The target is flavodoxin from Mycoplasmatota.

Target sequence: MAILVVYWTGTGNTEIMAEKLHEGILEAGVEADLKQIDDCLPDDVLNYDKVAIGCPSMGIEELEPEEFLPWYDDVEPILGDKPLLIFGSYGWGEGEWMDYWQDRVKGLGLNLFEEGIKINSTPSTKEQQMIKEMGMRFALK

Starting minibinder sequence: NIEKIEAKIEIVKYEIRELYAEFDIFKENSGLFSEGERKEIFNIMKAESRYYIEILRELQKELKAEKRKAAAQ

Predicted structure:
Amino acid sequence: MAILVVYWTGTGNTEIMAEKLHEGILEAGVEADLKQIDDCLPDDVLNYDKVAIGCPSMGIEELEPEEFLPWYDDVEPILGDKPLLIFGSYGWGEGEWMDYWQDRVKGLGLNLFEEGIKINSTPSTKEQQMIKEMGMRFALK
Amino acid sequence: NIEKIEAKIEIVKYEIRELYAEFDIFKENSGLFSEGERKEIFNIMKAESRYYIEILRELQKELKAEKRKAAAQ
């Protein structure tokens, strides 16, 4: 089976991160799908060996509450022990939403691959390379 | 009642969107405040957004449960 990279994006910064993760997975020689949550039913995650999930910091250090959270609340209970990677961008603040999201994931005993990836604003060339390398590691582990 | 829950969800979504718009204005004008004032305003607005988001999550859980009951009939 393959790896799923699935995300919600507002201004497009999280989409850039998702694209670079997907690129790194493919360069490692592993099959991967790249989808926005609009194109992914929660149960579709069951078809994948590993899942990378992206959501930017919204509002005041929150996961996006209208589209992402309802979808994610249905996904989280069925992830099982699949290797999980979480990622996103933030504009204002210190990226606290990722700290809370990471703690939630760990508290539930989910198989978090590495600490969640958080990037301030538009990913730099260096940051895009780091994200691609994370995709390669996620694919090969 | 599915329709009543859906109507409440739309009201809460509106409140969240309004709060986010207010926060955008705050960010655009944050230079008018001291660092201490910015932190206090952030904490107040964050507490308010959390309140509405938790209401939204509970309503969405109720909606799923009601739809499940309807599908079982």

Every structure and outcome described here is a computational prediction, not a measurement.

The first round substitutes K27→M in the binder's first helix, and the variant underperforms the starting design in silico. Both lysine and methionine rest against target W92, while elsewhere binder F42 loses touch with target E61. The lysine's charge may suit this acidic target, but its contacts do not explain the difference. The starting design remains the incumbent, the best design so far.

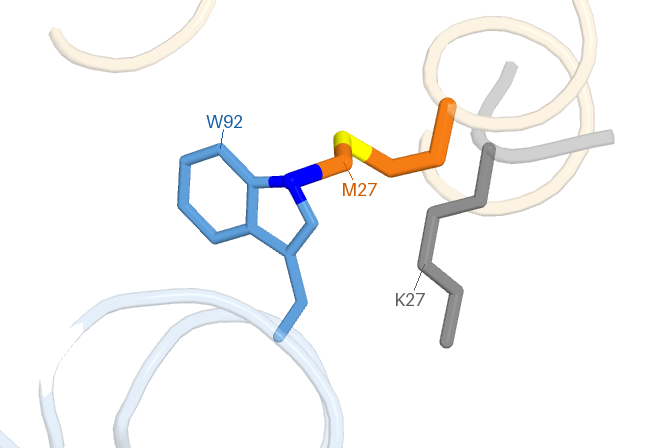
Binder K27→M beside target W92, with the old side chain in gray, the new one in orange and the target in blue. Throughout, dashed lines are the polar contacts of just the one model drawn; only those that persist from model to model count as bonds in the text.

With I53→N, in the binder's second helix, predicted affinity is far lower. The isoleucine lies against target E62 and P65, whereas the variant cannot be placed reliably on the target. A polar amide is probably a poor replacement for hydrocarbon next to a proline ring, and I53 is kept.

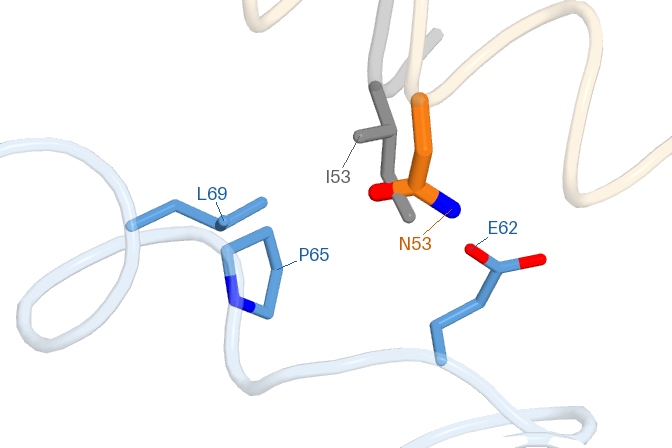
Binder I53→N with target E62, P65 and L69.

The next round combines F42→I and R57→V, both in the second helix, and is far inferior by the score. In the incumbent, F42 meets target I60, E61 and W92, and R57 forms a salt bridge with target D73 while lying near the like charge of target R104. The variant yields no dependable model of the complex. Loss of the aromatic ring, the salt bridge or both could be responsible, and neither substitution is retained.

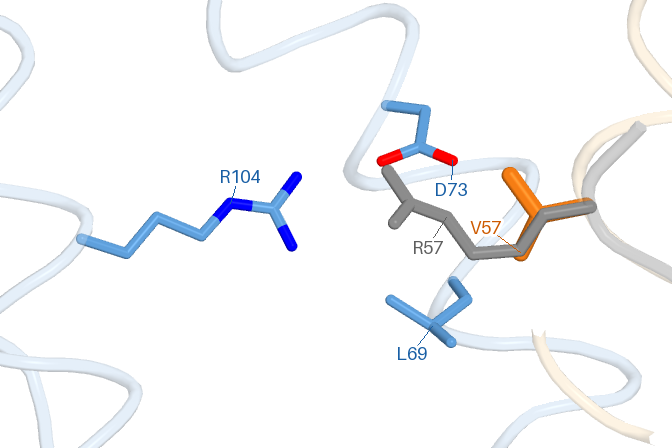
Binder R57→V with target L69, D73 and R104, the variant laid onto the incumbent's pose.

Pairing F23→A in the first helix with R57→T is predicted to diminish binding. Alanine still reaches target I60 and W92 but gives up the phenylalanine's contact with G59. Threonine only grazes target L69 and D73, with no salt bridge, and binder F42 parts from target E61. Both side chains shrink, so the cost cannot be assigned to either, and the incumbent stands.

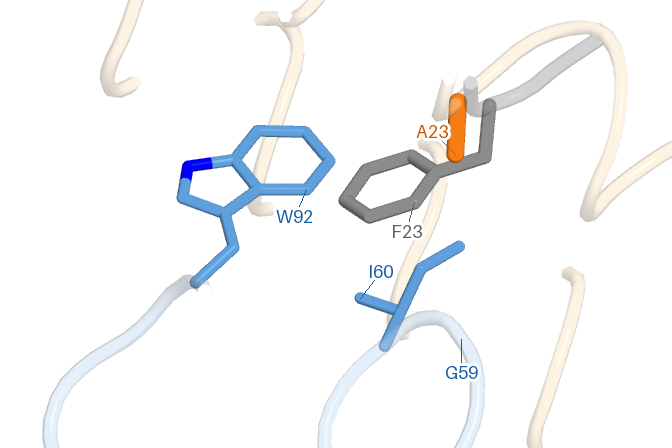
Binder F23→A with target G59, I60 and W92.

K64→T, toward the end of the second helix, underperforms in silico. The lysine donates a hydrogen bond to the backbone of target P70 and lies along target D74, forming a salt bridge with it. Threonine, short and neutral, makes no lasting contact. A new contact between binder S30 and target W92 apparently does not compensate, and K64 stays.

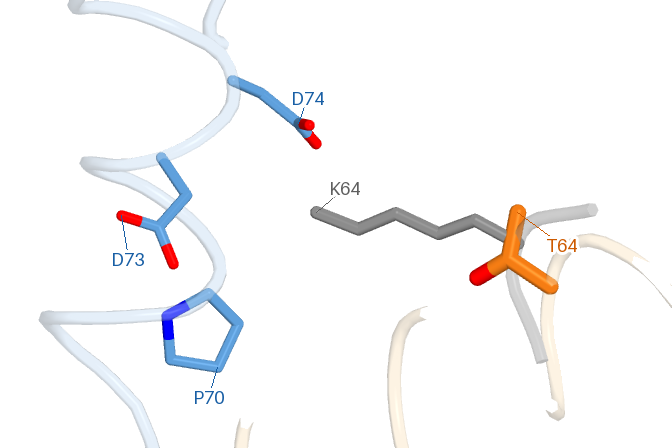
Binder K64→T with target P70, D73 and D74.

The substitution Y20→W, in the first helix, outperforms the incumbent in silico. Tyrosine sits against target M58 and G59 and hydrogen-bonds to E62. Tryptophan gives up that bond but spreads across target M58, G59, I60, E62 and P65, while binder F23 loses its contact with G59. Broader coverage of this loop seems to be worth more than the hydrogen bond. The W20 design becomes the incumbent.

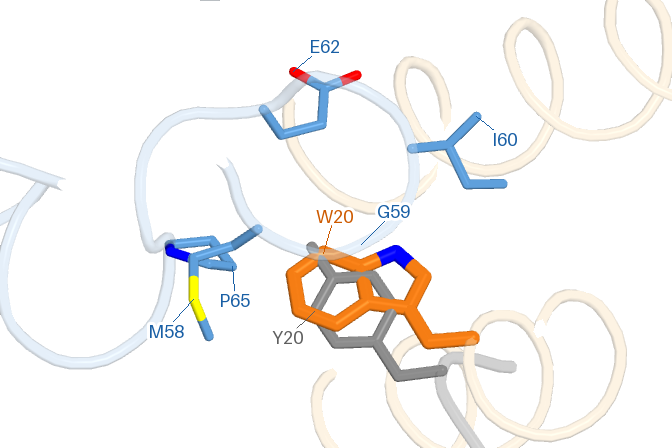
Binder Y20→W with target M58, G59, I60, E62 and P65.

On this background, R17→E in the first helix gives a lower predicted affinity. The arginine's salt bridge with target E66 is replaced by two carboxylates close together, which presumably turns attraction into repulsion. Binder L19 gains a contact with target I60, but the substitution is not carried forward.

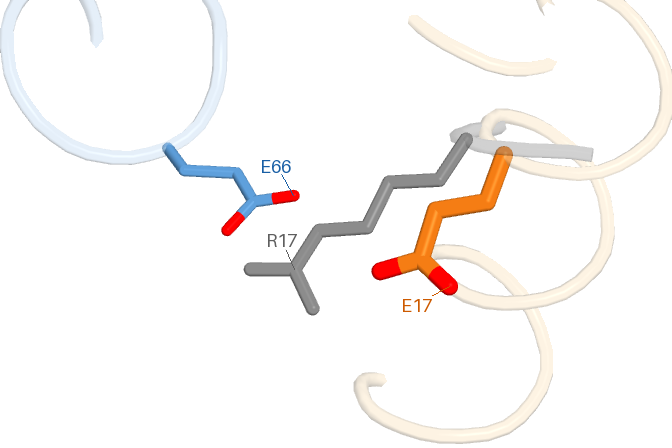
Binder R17→E with target E66.

R57→F, made alone, is predicted to diminish binding greatly. In the incumbent, the arginine leans on target L69 and pairs with D73. Phenylalanine removes the like-charge approach to target R104, but it leaves L69 and merely rests against D73. The lost salt bridge is a likely cost, perhaps compounded by a rigid nonpolar ring beside a carboxylate. R57 is retained.

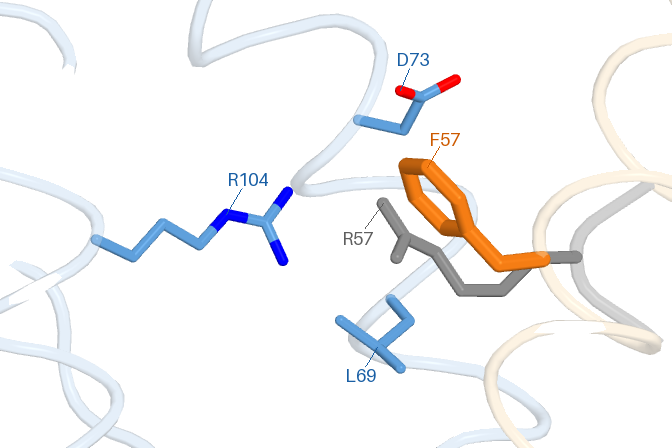
Binder R57→F with target L69, D73 and R104.

The following round makes W20→M, which is inferior by the score. Of the target loop that tryptophan covers, methionine touches only I60. Binder F23, F26 and F42 gain contacts with target G59, W92 and G93 respectively, while binder K46 loses its hydrogen bond to the backbone of target I60. The result supports the inference that this site favors a broad, flat ring, and W20 stays.

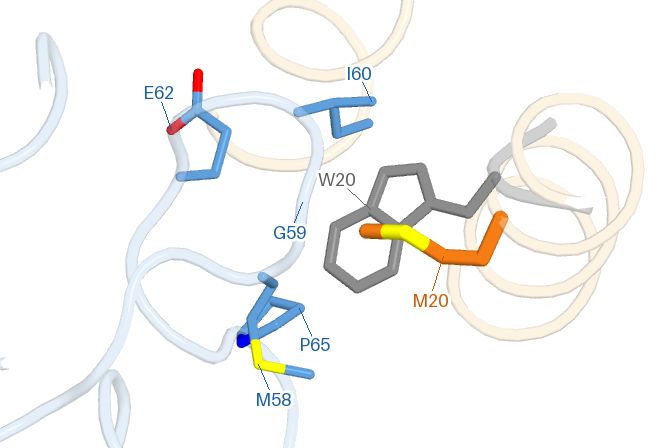
Binder W20→M with target M58, G59, I60, E62 and P65.

I53→V is predicted to boost binding. Valine keeps the isoleucine's contacts with target E62 and P65, and the differences appear among its neighbors. Binder K46 trades its hydrogen bond to the target I60 backbone for a salt bridge with target E96, and binder S49 and the backbone of binder R50 gain hydrogen bonds to target E62. A smaller side chain that, unlike asparagine, remains nonpolar may let the helix settle more favorably. V53 joins W20 in the incumbent.

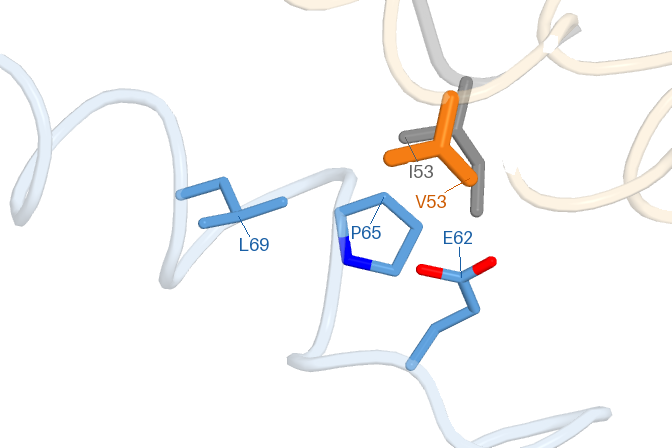
Binder I53→V with target E62, P65 and L69.

After R50→H, in the second helix, predicted affinity is essentially unchanged. Histidine preserves the backbone hydrogen bond to target E62 and also bonds to it through its side chain. The arginine's contact with target Y100 disappears, as does the bond from binder S49 to E62. Gains and losses appear to cancel, and the incumbent keeps R50.

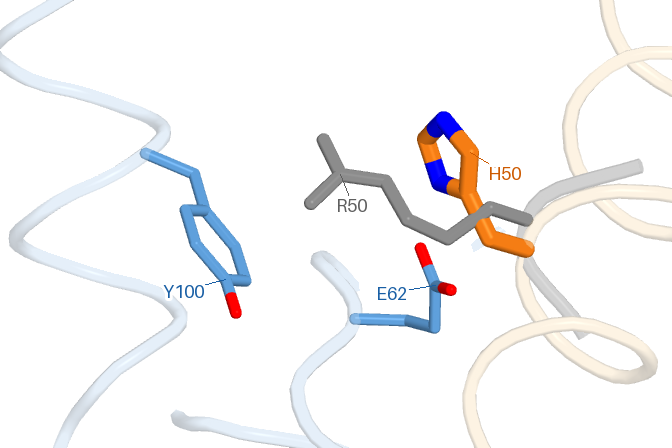
Binder R50→H with target E62 and Y100.

Together, F42→Y and I55→K in the second helix are superior by the score. Tyrosine maintains the ring's contacts with target I60 and W92, and it hydrogen-bonds to target E96, which phenylalanine only touched. Binder position 55 has no persistent contact with the target as either isoleucine or lysine. The new hydrogen bond is a plausible contributor, but so is added positive charge near an acidic target, and the round does not separate them. Both substitutions are carried forward.

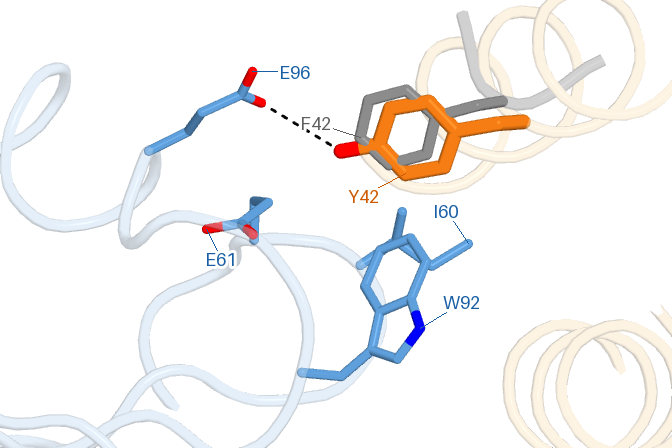
Binder F42→Y with target I60, E61, W92 and E96.

Q60→H, further along the same helix, performs on a par with the incumbent in silico. Glutamine and histidine each lie against target P70, suggesting that either can supply this modest contact. Q60 remains.

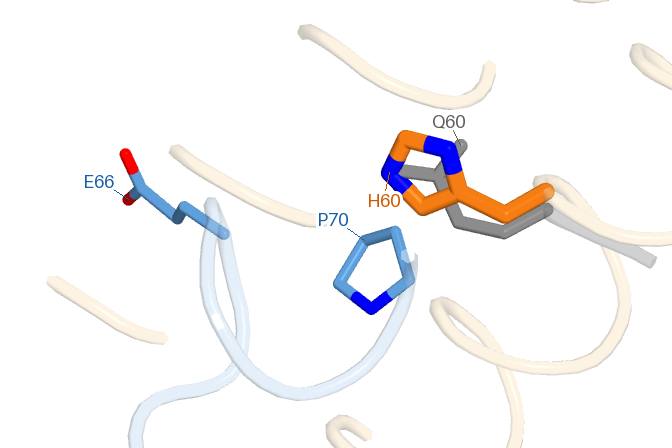
Binder Q60→H with target E66 and P70.

R50→H recurs, now alongside Y42 and K55, and is again about equal by the score. Here the arginine has a salt bridge and a backbone hydrogen bond with target E62 and touches target Y100, whereas histidine offers only a hydrogen bond to E62. Binder S49 loses its own bond to that glutamate, but binder K46 and K61 pick up contacts with target Y100 and D73 respectively, which may offset the losses. The incumbent is unchanged.

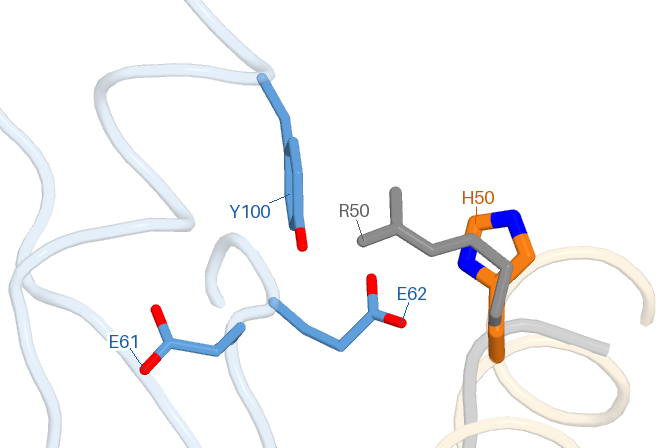
Binder R50→H with target E61, E62 and Y100.

A variant carrying both K27→M and R57→M underperforms in silico. Binder M27 no longer holds a contact with target W92, and binder M57 lies against target L69 and P70 without the salt bridge to D73. Hydrogen bonds also vanish between binder Y42 and target E96, and from binder S49 and the R50 backbone to target E62. Earlier rounds give reason to suspect both substitutions, but their shares are unknown, and neither is adopted.

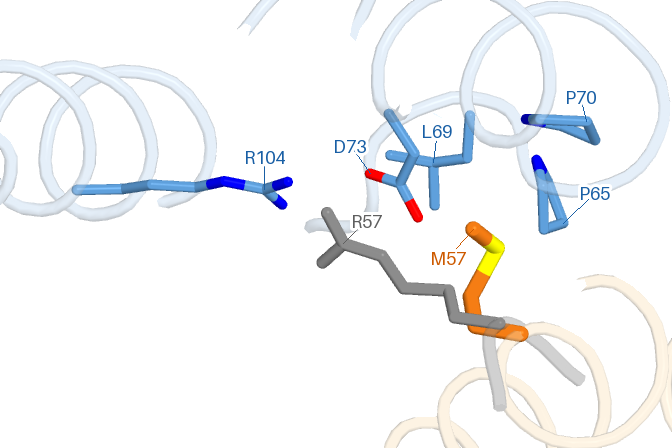
Binder R57→M with target P65, L69, P70, D73 and R104.

With R17→N, predicted affinity is far lower. The arginine forms a salt bridge with target E66, and the asparagine variant has no trustworthy bound arrangement, so R17 stays. Both substitutions at this position point to the value of that salt bridge. The contacts do not explain why a neutral residue costs more than the charge reversal did, although the two were made on different incumbents.

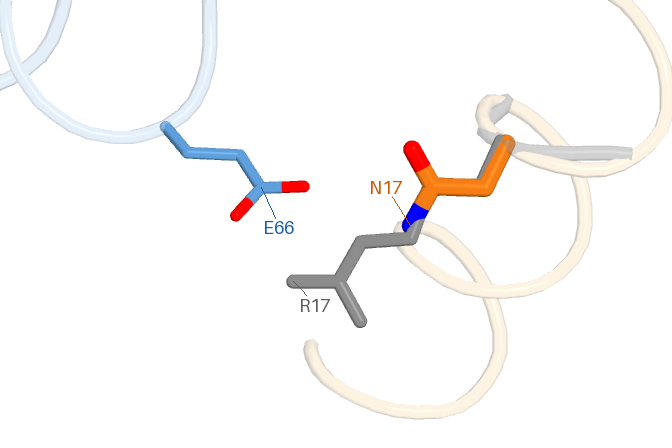
Binder R17→N with target E66, the variant laid onto the incumbent's pose.

The best design overall carries Y20→W, F42→Y, I53→V and I55→K. It far outperforms the starting design in silico, and its interface is predicted with confidence.

Final sequence: NIEKIEAKIEIVKYEIRELWAEFDIFKENSGLFSEGERKEIYNIMKAESRYYVEKLRELQKELKAEKRKAAAQ

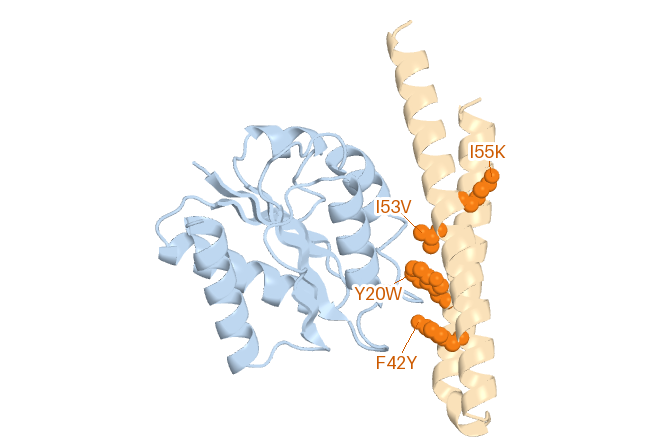
The whole final complex, with the target in pale blue, the binder in pale orange and the side chains that differ from the start as orange spheres.

Against this flavodoxin, the predictions favor a binder that covers the target's loops with aromatic and small nonpolar side chains. Binder position 20 does best with tryptophan, which in the final model spans target M58, G59, E62 and P65. Binder F23 and Y42 meet target I60 and W92, and the tyrosine also bonds to target E96, though its predicted benefit is seen only together with K55. At binder position 53, against target E62 and P65, valine is preferred to isoleucine.

Around this core, the predictions favor long, positively charged side chains facing the target's carboxylates: binder R17 with target E66, R57 with D73 and K64 with D74. Lysine is also preferred to methionine at binder position 27, beside target W92. Binder K46 and S49 engage target E96 and E62 in the model, but neither is tested by substitution, while binder positions 50 and 60 accept histidine with little predicted effect. The changes to avoid, on this computed evidence, are neutralizing or reversing the charge at binder position 17, removing it at 57 or 64, trading the ring at 20 for a flexible chain, and placing a polar amide at 53.